The target is a DUF1048 domain-containing protein from Bacillota.

Target sequence: MFKWYKKYREEKRDYKLYKKRIAALPEDYKTAMKAIETYLWNFAKGAGMFEILKNVLEMFENAAADNLELKAVIGDDLAEFADNLLNEYPEETWMDKQRTKLRDSIK

Starting antibody Fv: VH: QVQLQESGPGLVAPSQSLSITCTVSGFLLMGYPVNWVRQPPGKGLEWLGMIGIFGKLSYNSALKSRLSISKDNSKSQVFLKMNSLHTDDTARYYCARMNSRRMAYWGQGTTVTVSS VL: DIVLTQSPASLSASVGETVTITCRASGNINSYLAWYQQKQGKSPQLLVYYASRLADGVPSRFSGSGSGTQYSLKINSLQPDDFGSYYCQHSFSRPYTFGGGTKLEIK

Predicted complex (target, then binder):
Amino acid sequence: MFKWYKKYREEKRDYKLYKKRIAALPEDYKTAMKAIETYLWNFAKGAGMFEILKNVLEMFENAAADNLELKAVIGDDLAEFADNLLNEYPEETWMDKQRTKLRDSIK
Amino acid sequence: QVQLQESGPGLVAPSQSLSITCTVSGFLLMGYPVNWVRQPPGKGLEWLGMIGIFGKLSYNSALKSRLSISKDNSKSQVFLKMNSLHTDDTARYYCARMNSRRMAYWGQGTTVTVSS
Amino acid sequence: DIVLTQSPASLSASVGETVTITCRASGNINSYLAWYQQKQGKSPQLLVYYASRLADGVPSRFSGSGSGTQYSLKINSLQPDDFGSYYCQHSFSRPYTFGGGTKLEIK
């Protein structure tokens, strides 16, 4: 059995399922999930960011299934929620550099 | 409306364990990291540890072997346990919600006295 | 672990004066520094974060500055409500640490 080929197929299958799960979210959750995905990938050092994004997806799926309002889950500021995620896993990010670029982009 | 409230035992004997509960309201615990901080009488603030959104733990290096932080998102509660208490562990214990890289919201604190 | 050294440890000043409290880090903390005020018998309150940004509701007579390893909190035109203790705290890397505190007393 080719271990590298099996791992490649598993990762491709994981990504397809991830995209399918996002598409099945309620619209407000789906919009937030896509925005978080775009924001977090700006800071990614590597593939570990995908594990963080899968955790967010699971949280959103469970919250939606429990009929929780999106704002109750993420709070009033999506950027603060996303920043808290990045700060929890600093080893997976270049967050300091990207935050500086973000702040400098608004003058 | 964001509130955190600590509840602890008040008086505890040396060598025993301390358990403090932080109950939050006005926000869902699942969305925010929570820190624990203590302050001995007449002294400064000491960071104890943090539990992240997905449960990742960080602890004060000197106290790590005695500390345990956990949470229950469904009960809106964060738990601090400290083993092998000394009289030096007498302090006011706080929980605080982390907003990005800052502790923006604090509980009122609960005093724990370690005395024989 | 990053050690924060605050100075002075205590300070006496009159209403209307301007005071400066310093915080030196044992290593670069990239401006991930917060200042807290604690009035006697009360919980700490956030004043400044990211070295220089005022928390909501904090009067503009408070200001933070610094970078790298050297940081300051300046209080212009002291008011009676400003007396108490002040702490710096870094969030650059875990473990987080506080400075030893500065007690600001009425002269």

Every structure and every effect on binding described here is predicted by computer, not measured.

## Variant 1: H:G52E and H:N99D

H:G52E and H:N99D put acidic side chains into CDR-H2 and CDR-H3. (H: and L: mark the antibody's heavy and light chains, target residues have no prefix, and each chain is numbered sequentially.) In the starting design, H:G52 only grazes target E88, while H:N99 brushes E80 and N84.

The variant scores below the template, meaning the best design so far, and cannot be placed reliably on the target. Both new acids would sit near target glutamates, so charge repulsion is a plausible cause.

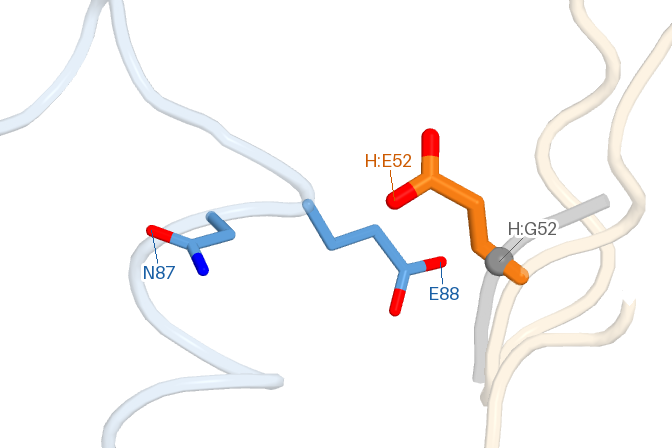
H:G52E beside target N87 and E88, with the old side chain in gray, the new one in orange and target residues in blue. Throughout, dashed lines are the polar contacts of just the one model drawn; the text counts only contacts that most of the models share.

## Variant 2: H:M30F

H:M30F swaps a flexible methionine in CDR-H1 for a rigid aromatic ring. The methionine rests against the hydrophobic target residues M59 and V73.

This mutation scores below the template. Its binding geometry is uncertain, so no contacts explain the drop. Phenylalanine keeps the hydrophobic character, which suggests a problem of fit in this particular template.

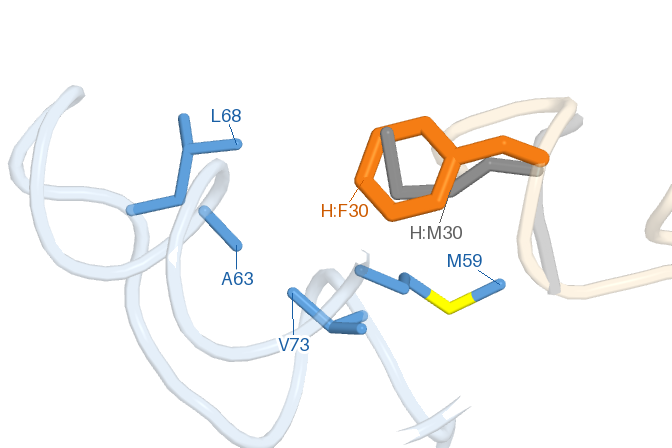
H:M30F with target M59, A63, L68 and V73.

## Variant 3: H:S100K and L:Y32K

Each chain receives a lysine, through H:S100K and L:Y32K. H:S100, in CDR-H3, hydrogen-bonds through its backbone to target N84. L:Y32, in CDR-L1, has only glancing contact with D96 and R99.

Together they score below the template, and no dependable arrangement of the complex emerges. A long lysine may crowd the serine's site, or the light-chain lysine may be repelled by target R99.

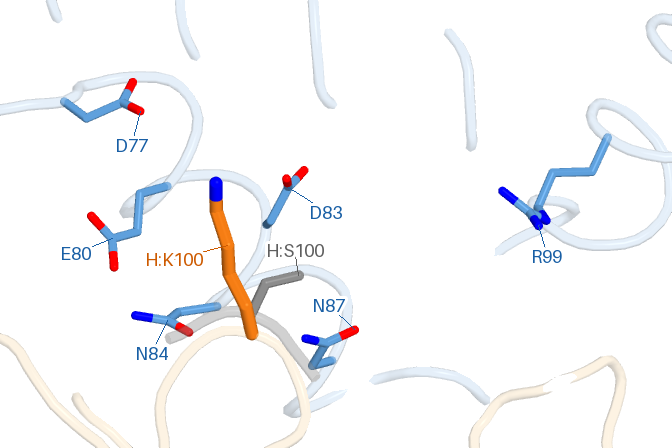
H:S100K among target residues including E80, D83, N84 and N87.

## Variant 4: H:F54Y and H:G55A

H:F54Y adds a hydroxyl and H:G55A a methyl at neighboring CDR-H2 positions. H:F54 nestles against target N55, V56, M59 and L85, and its backbone hydrogen-bonds to E88. H:G55 just reaches E88.

The pair scores below the template, with no clear placement on the target. The hydroxyl may be costly to bury in a mostly hydrophobic patch, or the loop may need a backbone shape that glycine adopts more easily than alanine.

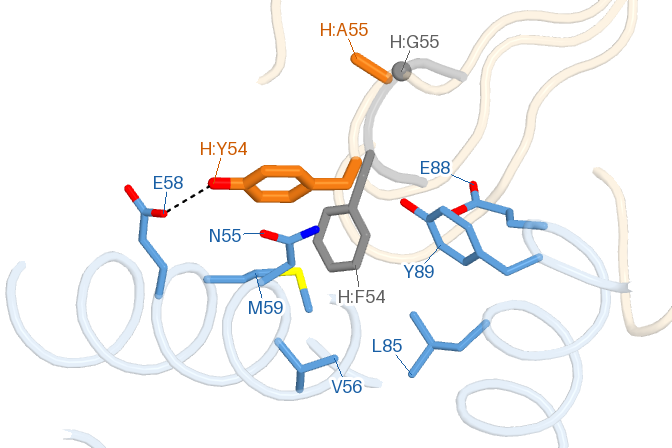
H:F54Y and H:G55A with target residues including N55, V56, M59, L85 and E88.

## Variant 5: H:G31A

H:G31A adds a methyl group in CDR-H1, where the glycine makes only faint contact with target V73, F81 and N84.

It scores above the template and takes its place. The alanine sits against target I74, and its neighbor H:Y32 now meets G75. Meanwhile, H:I53 loses contact with N84, and H:K56 loses a backbone hydrogen bond to E88. The methyl probably fills a small hydrophobic gap, and it may also steady the loop, since alanine is less flexible than glycine.

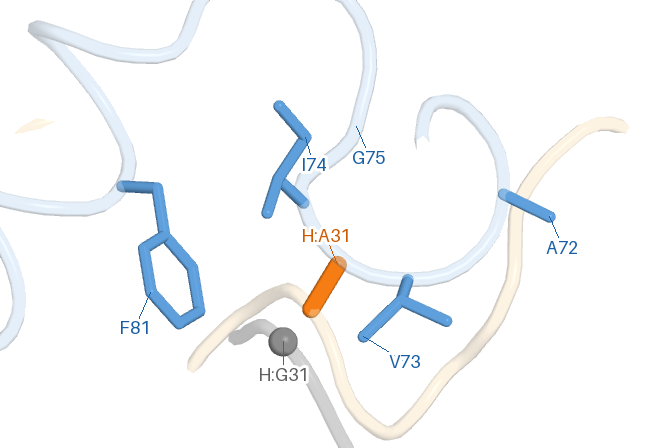
H:G31A with target A72, V73, I74, G75 and F81.

## Variant 6: H:I53Q and H:S100L

H:I53Q makes a hydrophobic CDR-H2 position polar, and H:S100L does the reverse in CDR-H3. H:I53 lies against target F81 and L85, with a backbone hydrogen bond to E88. In this template, the backbone of H:S100 bonds to E80 and N84.

The result scores far below the template, and its position on the target is unresolved. Glutamine is probably a poor partner for F81 and L85, while leucine may be too bulky for the serine's polar surroundings.

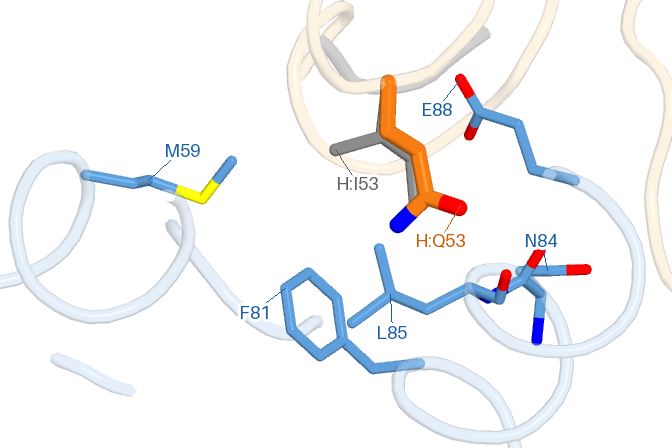
H:I53Q with target M59, F81, N84, L85 and E88.

## Variant 7: H:P33I and H:G52D

H:P33I replaces a CDR-H1 proline that leans on target N84. It comes with H:G52D, at the glycine that skims E88.

This combination scores far below the template and yields no trustworthy complex. As in variant 1, an acid at H:52 would lie near E88, where repulsion or a lack of room could hurt. Neither variant tests that position alone, however, and the isoleucine may contribute.

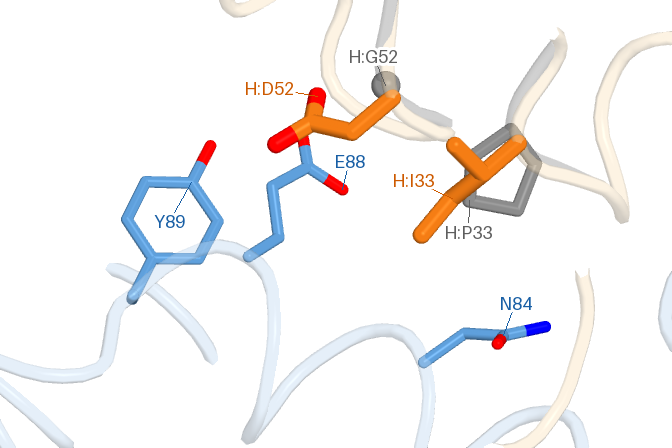
H:P33I and H:G52D laid onto the template's pose, near target N84, E88 and Y89.

## Variant 8: H:F54R and H:K56F

H:F54R and H:K56F exchange the places of a ring and a positive charge in CDR-H2. H:F54 contacts target N55, V56, M59 and L85. H:K56 lies along E88 and Y89, hydrogen-bonds to the E88 backbone and forms a salt bridge with E91.

The exchange scores far below the template. With no reliable structure, chemistry offers the likely explanation: arginine brings a charge into a hydrophobic patch, and phenylalanine cannot form the lysine's salt bridge.

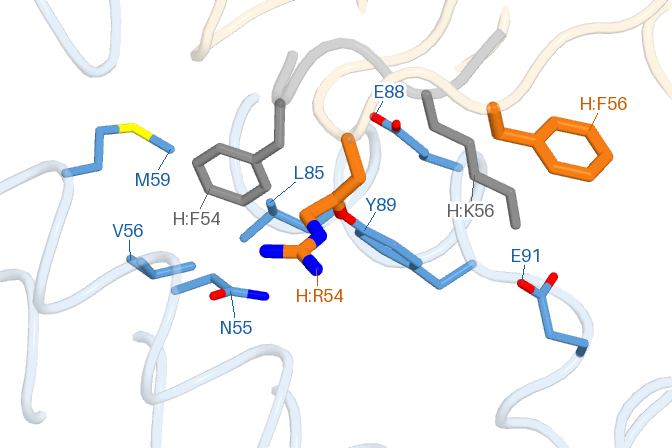
H:F54R and H:K56F with target residues including V56, M59, L85, Y89 and E91.

## Variant 9: H:P33N and H:K56Q

H:P33N and H:K56Q both introduce neutral amides. They replace the proline that touches target N84 and the lysine that engages E88, Y89 and E91.

The variant scores far below the template, and how it would sit on the target is unclear. Glutamine can form hydrogen bonds but has no charge to pair with E91. That loss is shared with variant 8 and is a reasonable suspect, though each case includes a second mutation.

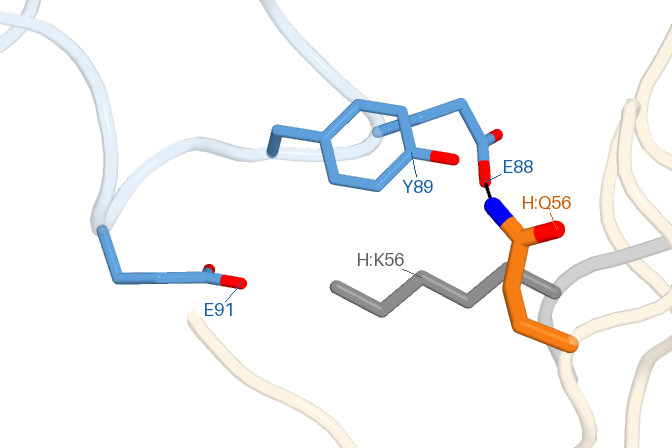
H:K56Q with target E88, Y89 and E91.

## Variant 10: H:M30I and H:S100G

H:M30I puts a branched side chain where methionine touches target M59. H:S100G removes the side chain of the serine whose backbone bonds to E80 and N84.

These mutations score below the template. The isoleucine contacts M59 and V73, the glycine backbone bonds to N84 and N87, and H:I53 regains contact with N84. The contacts do not readily explain the decline, although the lost bond to E80 or a floppier CDR-H3 could outweigh the gains.

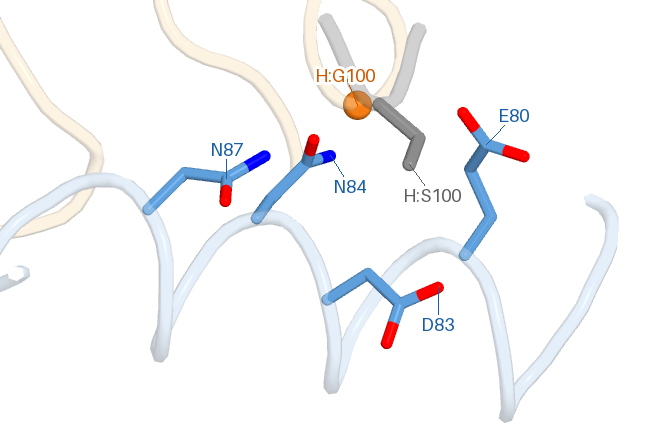
H:S100G with target E80, D83, N84 and N87.

## Variant 11: H:S100T and L:Y50E

H:S100T adds a methyl to the serine that bonds to target E80 and N84. L:Y50E places an acid in CDR-L2, where the tyrosine lightly touches target R99.

The variant scores about level with the template, so neither mutation is kept. Threonine contacts D83 and hydrogen-bonds to N84, and H:N99 picks up a bond to E80. The new glutamate forms salt bridges with target R99 and R103. These additions may merely repay the cost of pulling polar groups out of water.

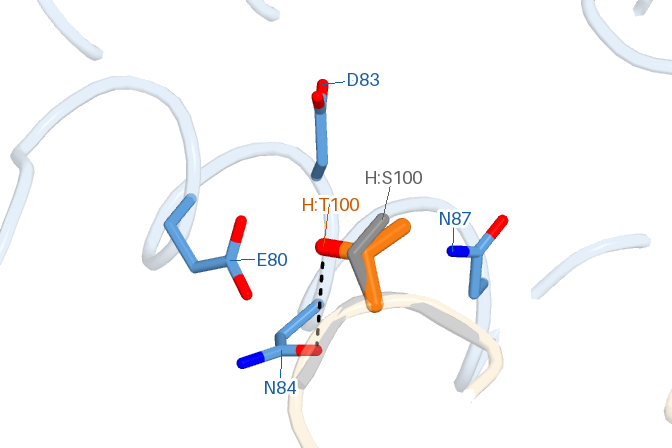
H:S100T with target E80, D83, N84 and N87.

## Variant 12: H:P33Q and H:N99Y

H:P33Q and H:N99Y put longer side chains into CDR-H1 and CDR-H3. The proline rests on target N84, and the asparagine makes marginal contact with E80 and N84.

The pair scores far above the template, and both mutations carry forward. Glutamine hydrogen-bonds to N84 and E88. Tyrosine lies against E80 and N84 and hydrogen-bonds to the F81 backbone. Elsewhere, H:L28 reaches target L68 and H:S100 engages E80 more fully, while H:M30 loses M59, H:Y32 loses G75 and H:I53 loses F81.

Both new residues seem to have the reach to bond with this polar stretch of helix without adding negative charge. Because they arrive together, neither can take the credit alone.

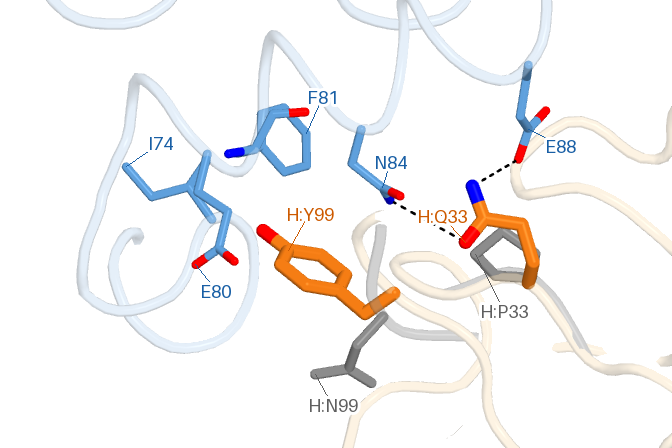
H:N99Y and H:P33Q with target I74, E80, F81, N84 and E88, with the old binder laid onto the new pose.

## Variant 13: H:M30F and L:Y50Q

H:M30F returns, this time with L:Y50Q. In the current template, H:M30 touches target A63 and V73, while L:Y50 has no consistent contact with the target.

Scoring above the template, this variant becomes the new one. The phenylalanine settles against target M59, L68 and V73, and the glutamine finds no lasting partner.

The same ring scores below the starting design in variant 2, so the intervening mutations may have shifted CDR-H1 enough to accommodate it. Fuller hydrophobic packing is a plausible source of the gain, but an indirect effect of L:Y50Q cannot be excluded.

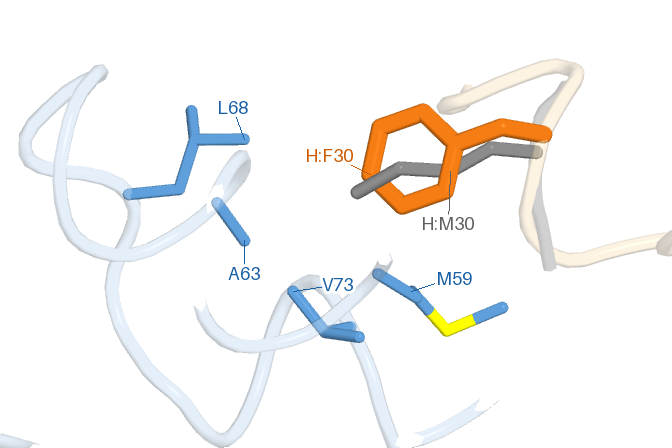
H:M30F surrounded by target M59, A63, L68 and V73.

## Variant 14: H:A31L and H:Q33E

H:A31L enlarges an alanine that now only brushes target M59 and V73. H:Q33E puts an acid in place of the amide that hydrogen-bonds to N84 and E88.

The variant scores far below the template. The glutamate loses those bonds and holds a negative charge close to E88, which is probably unfavorable. Leucine contacts M59 and V73 but appears to displace its neighbors: H:L28 loses A72 and V73, and H:F30 loses V73. A new contact between L:N30 and target T100 and a salt bridge from L:R94 to E88 do not make up the difference.

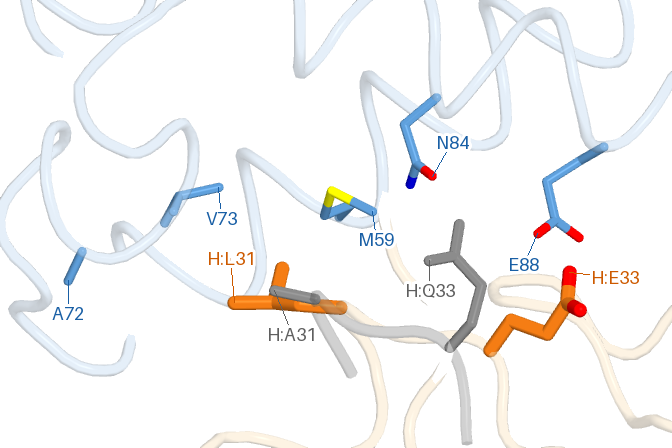
H:A31L and H:Q33E with target M59, A72, V73, N84 and E88.

## Variant 15: H:F54T

H:F54T substitutes a small polar residue for the ring that spans target N55, V56, M59, L85 and Y89.

On its own, this mutation scores far below the template. Threonine keeps contact with N55 and hydrogen-bonds to Y89, but no longer reaches V56, M59 or L85. Although H:A31 gains contacts with V73, I74 and F81, H:L28 loses V73, and the hydrogen bonds from H:Q33 to N84 and from H:Y99 to F81 disappear. The phenylalanine looks like a hydrophobic anchor, a reading consistent with variants 4 and 8.

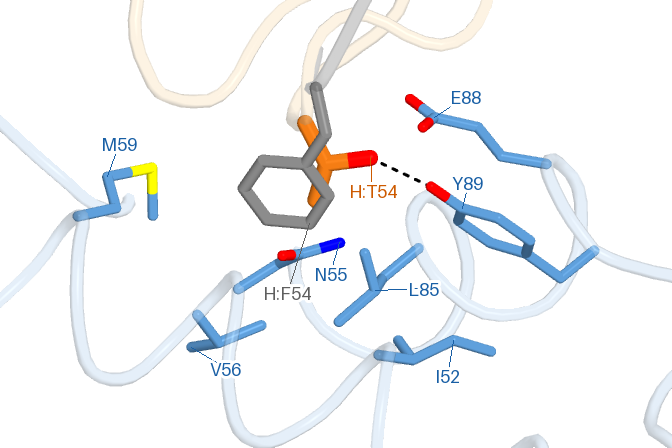
H:F54T with target residues including N55, V56, M59, L85 and Y89.

## Variant 16: H:S100G

H:S100G now appears alone. The serine sits against target E80 and hydrogen-bonds to it, while its backbone bonds to N84.

Glycine scores below the template. The backbone bond to N84 survives, but the E80 interactions vanish and H:I53 loses contact with L85. The small hydroxyl-bearing side chain probably helps hold the loop against the helix, which would also fit the tolerance for threonine in variant 11.

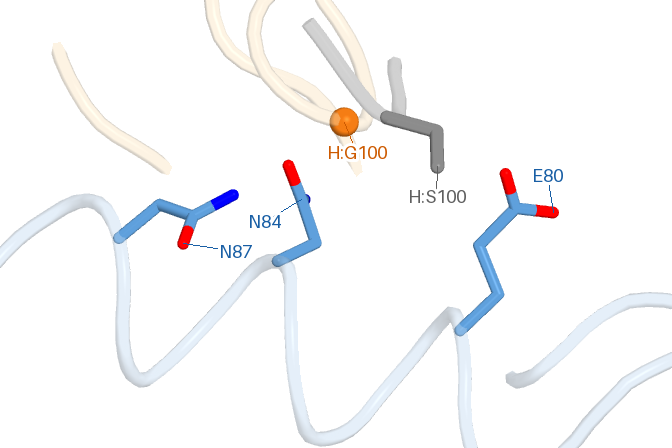
H:S100G with target E80, N84 and N87.

## What this target wants

The best design is variant 13, which scores far above the start and has a confidently predicted interface. It carries H:M30F, H:G31A, H:P33Q, H:N99Y and L:Y50Q.

Final sequence: VH: QVQLQESGPGLVAPSQSLSITCTVSGFLLFAYQVNWVRQPPGKGLEWLGMIGIFGKLSYNSALKSRLSISKDNSKSQVFLKMNSLHTDDTARYYCARMYSRRMAYWGQGTTVTVSS VL: DIVLTQSPASLSASVGETVTITCRASGNINSYLAWYQQKQGKSPQLLVYQASRLADGVPSRFSGSGSGTQYSLKINSLQPDDFGSYYCQHSFSRPYTFGGGTKLEIK

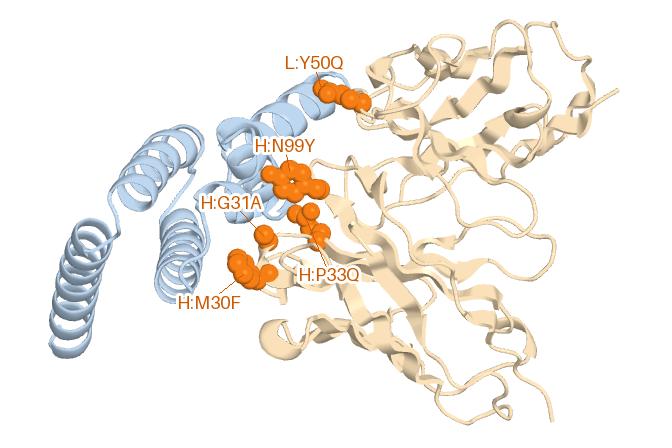
The final complex, with the target in pale blue, the binder in pale orange and side chains that differ from the start as orange spheres.

The predictions favor hydrophobic side chains over the target's nonpolar surface. H:F54 covers V56, M59 and L85, with H:I53 beside it on L85, while H:L28 and H:F30 share L68 and V73. The ring at H:30 appears to depend on its surroundings, and a small alanine suits H:31.

Along the acidic stretch from E80 to E91, they favor neutral hydrogen-bonding groups and well-placed positive charges. H:Q33, H:Y99 and H:S100 together engage E80, the F81 backbone, N84 and E88. H:K56 pairs with E91 and H:R102 with E80, while H:R101 bonds to N87 and L:R94 to the E88 backbone, although no variant tests these arginines.

The clearest changes to avoid are trading the H:F54 ring for a small polar group and removing the H:S100 side chain. With less certainty, because the mutations come in pairs, the predictions also disfavor acids facing E80 or E88, bulky residues at H:31 or H:100, a polar residue at H:53 and loss of the charge at H:56.